The target is an ImpA family N-terminal domain-containing protein from Gammaproteobacteria, associated with the type VI secretion system. The sequence used here may be a single domain of it.

Target sequence: MAGNTERLLKTGGDPRALADFTALRGELNKLAHPARPDVDWVRVEQLCLALFRQNGVELQTAVDFTLARTHTVGLAGLCEGLELLAGLVCHQWRGLWPPQTHARVALLASV

The starting design is an 82-residue minibinder: QSLLARGMRLAVIRLQELARKGEVDMDVVQRELRKFRKRIERAERRRKRAKKEGDEEEAEDAQAQKKLLESMFNPLDSINSQ

In silico complex, binder last:
């Protein structure tokens, strides 16, 4: 079912008001927790897909999806996520949230 | 800091675990690297063209796109050095 993700998804706006985004952040906050609780990667993936449907695709959730797919599927999952991100960057740049180029670079740039 | 850099670093760590188990097809990794290299080259050509035409906004967009594609490429390329 995920094989159509990059073709059917539209860019979306700010997801922060959506309950699924709060749940997504909650699950991923486990990565910073000192007790190192297990992350439910299938749930992370499902939340990302739900957000893509409700909100459209934005950069933060696309990165989270890529990470989750790498855990649930491995290399093939990483490749799917990278193709999604590349498609957003190369073909939908002007429609992406956040809207400022500097904010997008800051969000995605490595240290 | 950067969520993509952090997310990509974590994804590479997972992929390295899979590679140690023999579960990563390096031909697939090489194909993805080739795709990203072509995308980066295309963004650079677009940036140069925009500069020659005096289109500063287009040049800034192409530069940002190139940087973002590199942030995806560089972590994936690091698997080759393992």
């Amino acid at each position: 079912m995920a094989g159509n993700t990059e073709r059917l998804l539209k860019t979306g706006g700010d997801p922060r008001a959506l309950a699924d985004f709060t749940a997504l952040r909650g699950e991923l906050n486990k990565l910073a927790h000192p007790a190192r609780p297990d992350v439910d990667w299938v749930r992370v993936e499902q939340l990302c897909l739900a957000l893509f449907r409700q909100n459209g695709v934005e950069l933060q959730t696309a990165v989270d999806f890529t990470l989750a797919r790498t855990h649930t599927v491995g290399l093939a999952g990483l490749c799917e996520g990278l193709e999604l991100l590349a498609g957003l960057v190369c073909h939908q740049w002007r429609g992406l949230w956040p809207p400022q180029t500097h904010a997008r670079v800051a969000l995605l740039a490595s240290v | 800091q950067s969520l993509l850099a952090r997310g990509m670093r974590l994804a590479v760590i997972r992929l390295q675990e899979l590679a140690r188990k023999g579960e990563v097809d390096m031909d697939v990794v090489q194909r993805e690297l080739r795709k990203f290299r072509k995308r980066i080259e295309r963004a650079e050509r677009r940036r140069k063209r925009a500069k020659k035409e005096g289109d500063e906004e287009e040049a800034e967009d192409a530069q940002a796109q190139k940087k973002l594609l590199e942030s995806m490429f560089n972590p994936l390329d690091s698997i080759n050095s393992q």

The site is mostly helical. Its nonpolar surface includes target L67, L75, L82, A86, V89, W93 and L108, with charges at target E83 and R94. Three binder helices lie against it. Every structure described here is a model, and every effect on binding is a prediction, with no measurement behind it.

Each round edits the best design so far, called the parent. Residues belong to the binder unless marked as the target's.

Round 1 makes V24F, at a loop valine that only grazes target L75. The edit is expected to reduce affinity greatly, and the parent stays. The variant has no reliable placement on the target, so the cause is uncertain, though the loop may lack room for a ring.

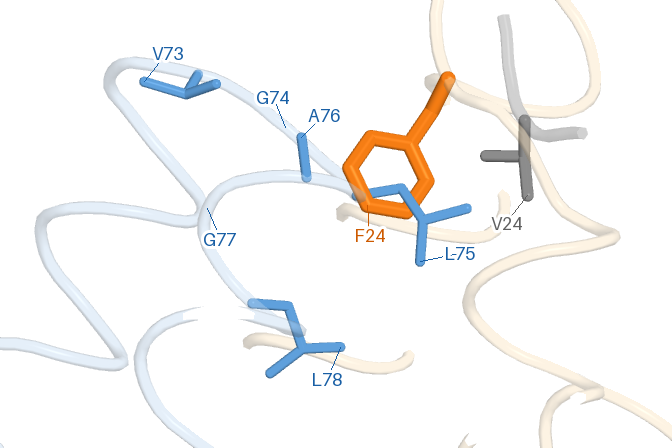
V24F is shown near target G74, L75 and L78 with the variant laid onto the parent's pose, the old side chain gray, the new one orange and target residues blue. These views use one predicted model apiece and draw its polar contacts as dashes; the text counts only contacts that most of the models share.

Round 2 combines Q1E, E32M and L68A. Q1 has no lasting contact, E32 in helix 2 lies against target C79 and near the like charge of target E83, and L68 in helix 3 touches target V89, W93 and L108. Together the edits are expected to enhance affinity, and this becomes the parent. E1 brushes target S110 and V111, M32 meets target C79, L82 and E83, and A68 keeps target V89 and L108. Relief of charge repulsion may help, but no edit can be credited alone.

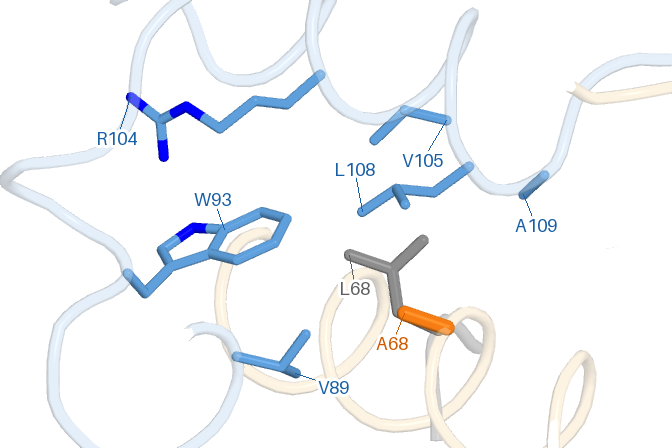
L68A is shown with target V89, W93 and L108.

Round 3 pairs E58D with A68P. E58 forms a salt bridge to target R94, and A68 rests against target V89 and L108. A large reduction in affinity is expected, so neither is kept. The modelled complex is unreliable. Proline lacks the backbone NH that a helix needs and is the likelier culprit, although the shorter aspartate could also weaken the bridge.

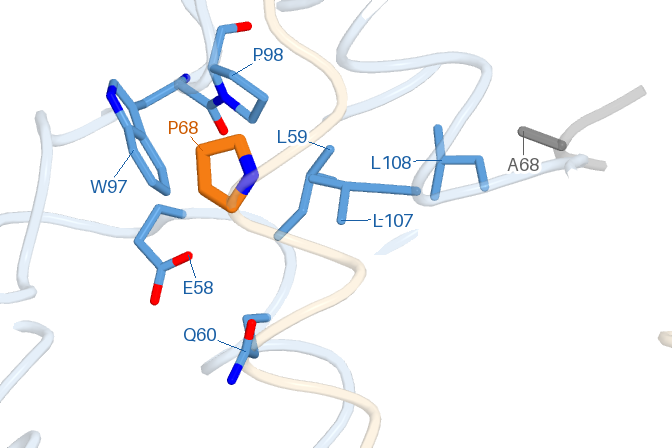
A68P is shown near target W97, L107 and L108, with the variant laid onto the parent's pose.

Round 4 tests S2R alone. This loop serine touches target L108 and A109 and hydrogen-bonds to the backbone of target L108 and S110. Arginine is expected to reduce affinity and is dropped. R2 holds no steady contact, and neighboring L3 loses its backbone hydrogen bond to target L107. A long side chain probably cannot sit so close to the target's backbone.

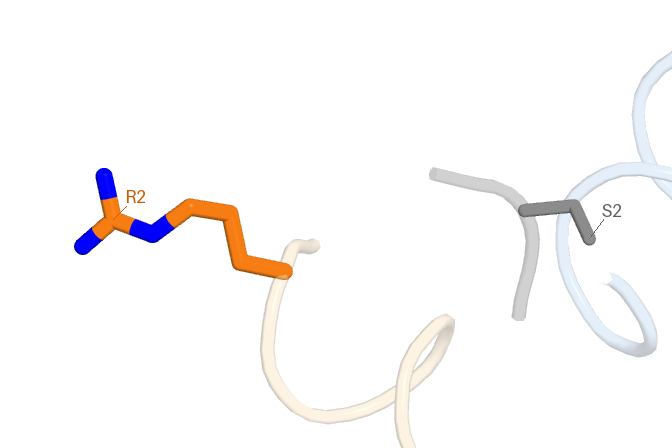
S2R is shown with the parent laid onto the new pose, and no target residue is near enough to draw.

Round 5 brings E1V, Q65L and M72N. E1 skims target S110 and V111. In helix 3, Q65 hydrogen-bonds to the backbone of target V89 and touches target W93, while M72 lies against target L82 and L85. Expected affinity falls sharply, and the parent stands. No dependable pose emerges, but leucine cannot make the side-chain hydrogen bond, and asparagine is a poor match for two leucines.

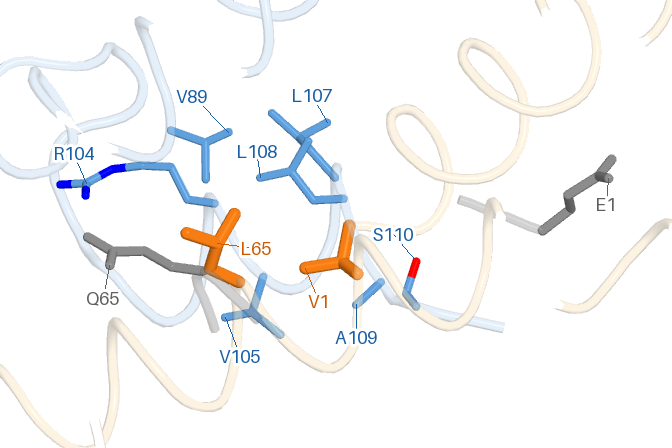
Q65L and E1V are shown near target V89, L108 and S110, with the variant laid onto the parent's pose.

Round 6 introduces G7K and L69K. G7 in helix 1 lightly touches target V63 and L67, and L69 contacts target C90. The pair is expected to reduce affinity greatly and is discarded. The variant cannot be placed with confidence, plausibly because both lysines bring charge to nonpolar surface.

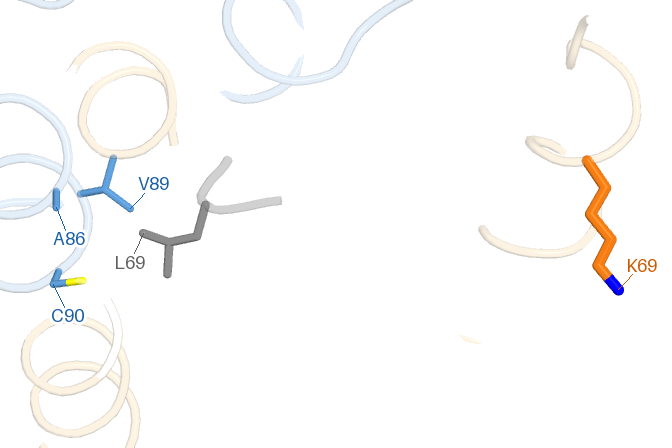
L69K is shown by target A86, V89 and C90, with the variant laid onto the parent's pose.

Round 7 makes L3A and S71I. L3 contacts target Q60 and L107, with a backbone hydrogen bond to the latter, and S71 hydrogen-bonds to the backbone of target L108. This variant is expected to enhance affinity and becomes the parent. A3 only brushes target Q60 and V63, and I71 has no stable partner in this model, so the contacts do not explain the gain.

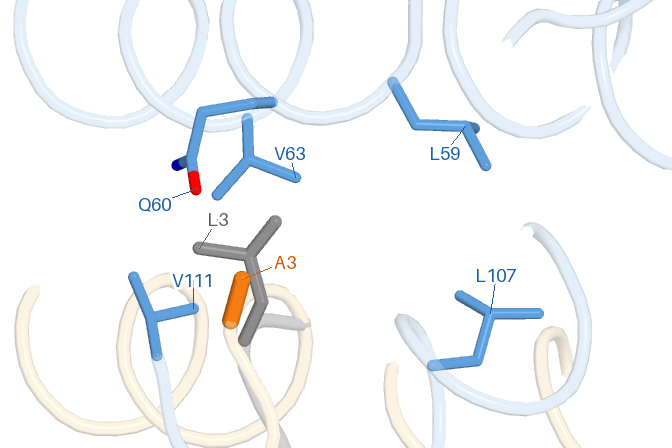
L3A is shown with target Q60, V63 and L107.

Round 8 combines L10A, R39K and A68V. L10 touches target L67, R39 in helix 2 bridges to target E83 and touches target A86, and A68 meets target V89. The expected result is reduced affinity, leaving the parent in place. A10 keeps its contact and V68 adds target L108, but K39 loses the salt bridge and F36 loses target A86. Lysine's shorter reach may be responsible, though it is not tested alone.

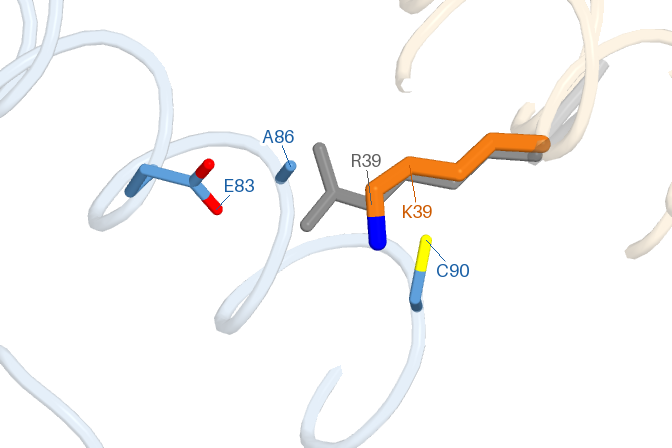
R39K is shown with target E83, A86 and C90.

Round 9 tests A11L, where a helix 1 alanine makes glancing contact with target L67, T70 and L78. Leucine is expected to reduce affinity and is not kept. It engages all three and target T66 as well, while L15 trades target L75 for target L78. The added bulk may displace the helix, so more contact need not mean a better fit.

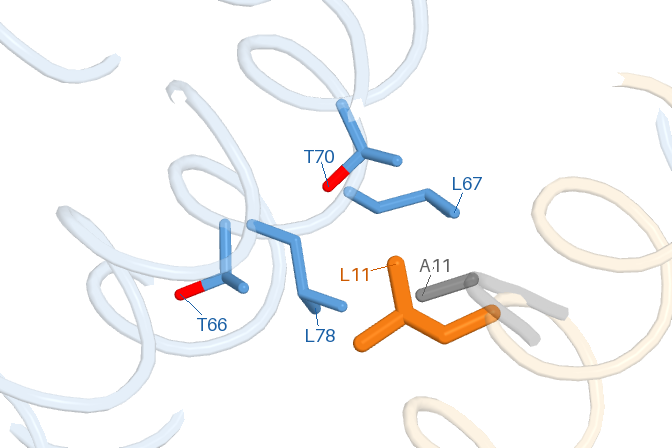
A11L is shown among target T66, L67, T70 and L78.

Round 10 joins A3S, R39K and Q65L. A3 grazes target Q60 and V63, R39 bridges to target E83, and Q65 bonds to the backbone of target V89 beside target W93. Affinity is expected to drop, and the parent is retained. S3 gains hydrogen bonds to target Q60 and L107. However, K39 again lacks the bridge, and L65, though touching target V89 and C90, gives up both the hydrogen bond and target W93. These losses probably outweigh the gains.

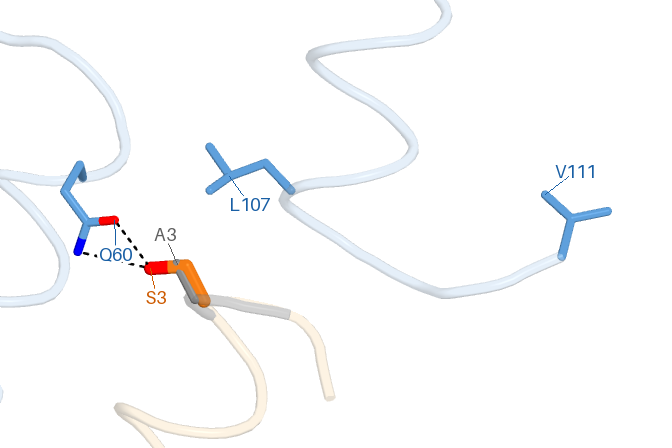
A3S is shown with target Q60, L107 and V111.

Round 11 makes F36L, E57K and E60R. F36 lies against target L82 and A86, E57 just reaches target R94, and E60 has no regular partner. Expected affinity is essentially unchanged, so the parent stays. L36 touches the same residues more lightly, K57 sits near the like charge of target R94, and R60 remains free. These changes seem tolerated together, perhaps helped by a new contact between L69 and target A86.

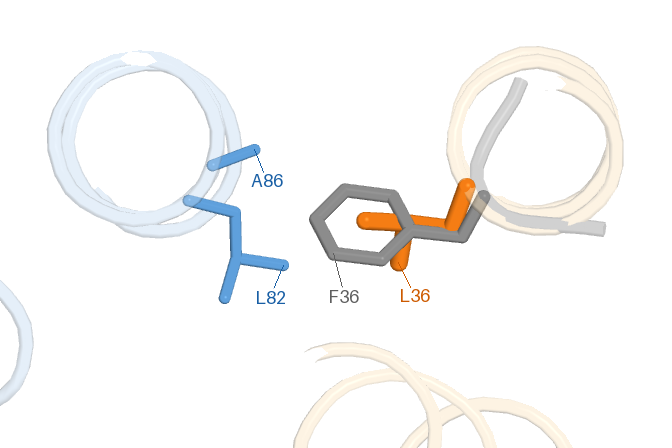
F36L is shown with target L82 and A86.

Round 12 tests G7A, at the glycine lying loosely by target V63 and L67. The edit is expected to enhance affinity and is carried forward. A7 nestles against target L31 and L67, and L15 gains target L78. The methyl group likely fills a nonpolar gap, and alanine also favors a helix more than glycine does.

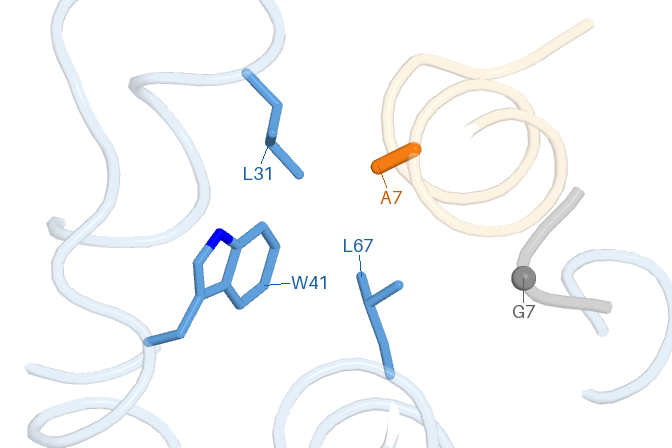
G7A is shown near target L31, W41 and L67, with the parent laid onto the new pose.

Round 13 follows with A7M, replacing that contact with target L31 and L67. Little change in affinity is expected, and alanine stays. The pose shifts: M7 reaches target V63, T66 and L67, and S2 regains backbone bonds to the target, but A3 loses target L31 and A32. A larger nonpolar side chain apparently just exchanges one set of contacts for another.

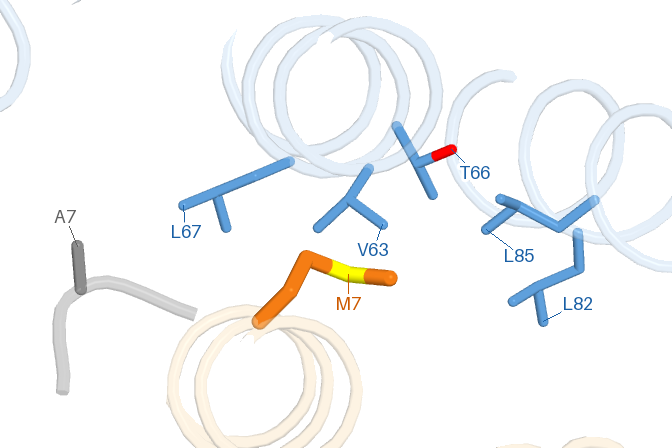
A7M is shown near target V63, T66 and L67, with the parent laid onto the new pose.

Round 14 combines R6Y, L69M and L76E. R6 hydrogen-bonds to the backbone of target L31 near the like charge of target R36, L69 touches target V89 and C90, and L76 touches target L82. The set is expected to reduce affinity severely and is rejected. No trustworthy pose results. Glutamate facing a leucine, close to acidic target E83, is one plausible cause.

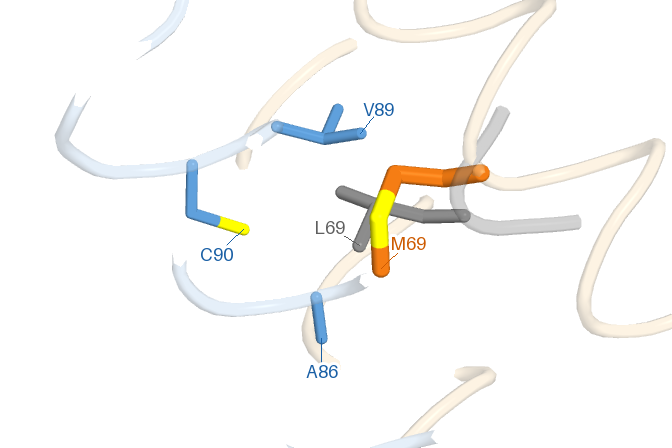
L69M is shown with target A86, V89 and C90.

Round 15 pairs L4F with M32E. L4 contacts target L67 and S110, and M32 contacts target C79 and E83. Expected affinity stays about level, and the parent is kept. F4 adds target V63 and D64, while E32 restores the like-charge pairing with target E83, and K35 loses its salt bridge there. The effects may cancel, or both may be small.

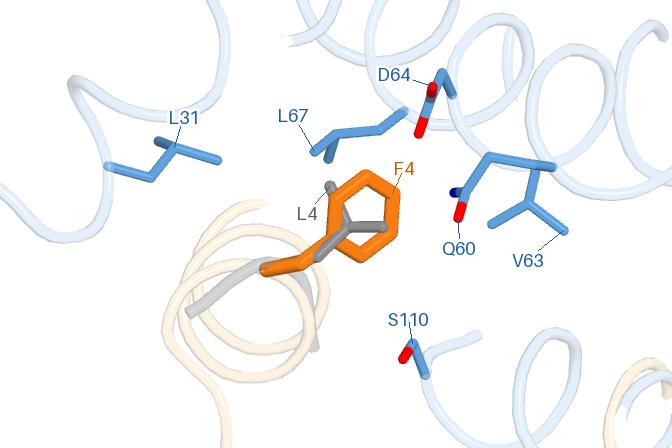
L4F is shown with target V63, D64, L67 and S110.

Round 16 makes A5T, K35E and P75D. A5 rests on target S110, K35 bridges to target E83, and P75 skims target V111. These edits are expected to reduce affinity and are not adopted. The pose moves, T5 only grazes target L108, and neither new acid finds a steady partner. Reversing the charge opposite target E83 is a reasonable suspect, though not an isolated one.

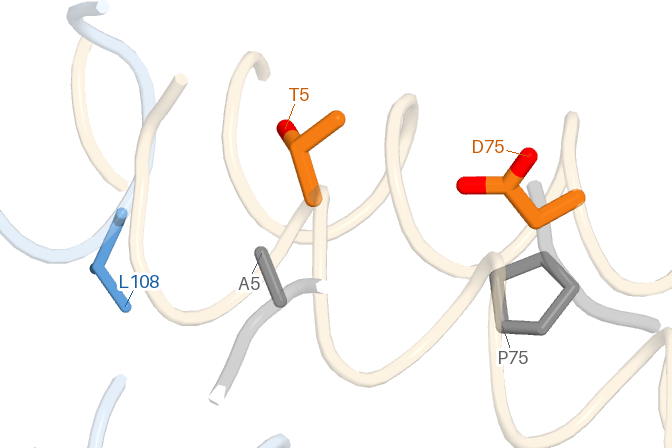
A5T and P75D are shown with target L108, with the parent laid onto the new pose.

The best design overall comes from round 12 and carries Q1E, L3A, G7A, E32M, L68A and S71I. Its interface is modelled with confidence, and its expected affinity is far above that of the start.

Final sequence: ESALARAMRLAVIRLQELARKGEVDMDVVQRMLRKFRKRIERAERRRKRAKKEGDEEEAEDAQAQKKALEIMFNPLDSINSQ

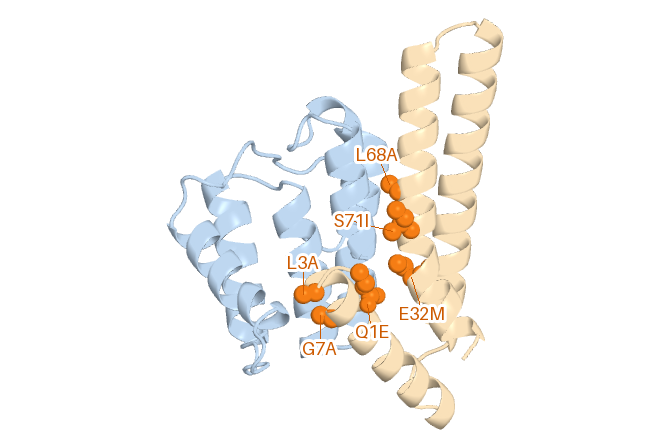
The whole final complex is shown with the target pale blue, the binder pale orange and side chains that differ from the start as orange spheres.

The predictions favor a broad nonpolar face with side chains sized to fit. In helix 1, alanine does better than glycine at position 7, beside target L31 and L67, and better than leucine at position 11. L15, V28 and V29 cover target L75. F36, L69, M72 and L76 cover the stretch from target L82 to C90, with A68 against target V89 and I71 now reaching target L108, A109 and V111. Positions 4, 7 and 36 appear to accept more than one nonpolar side chain.

The favored designs also keep specific polar partners: K35 and R39 for target E83, E58 for target R94, and Q65 for the backbone of target V89. The predictions disfavor bulk at positions 2, 11 and 24, each tested alone. On the weaker evidence of combined edits, they also argue against proline at 68, charged or polar side chains at 7, 69, 72 and 76, and giving up the salt bridges to target E83.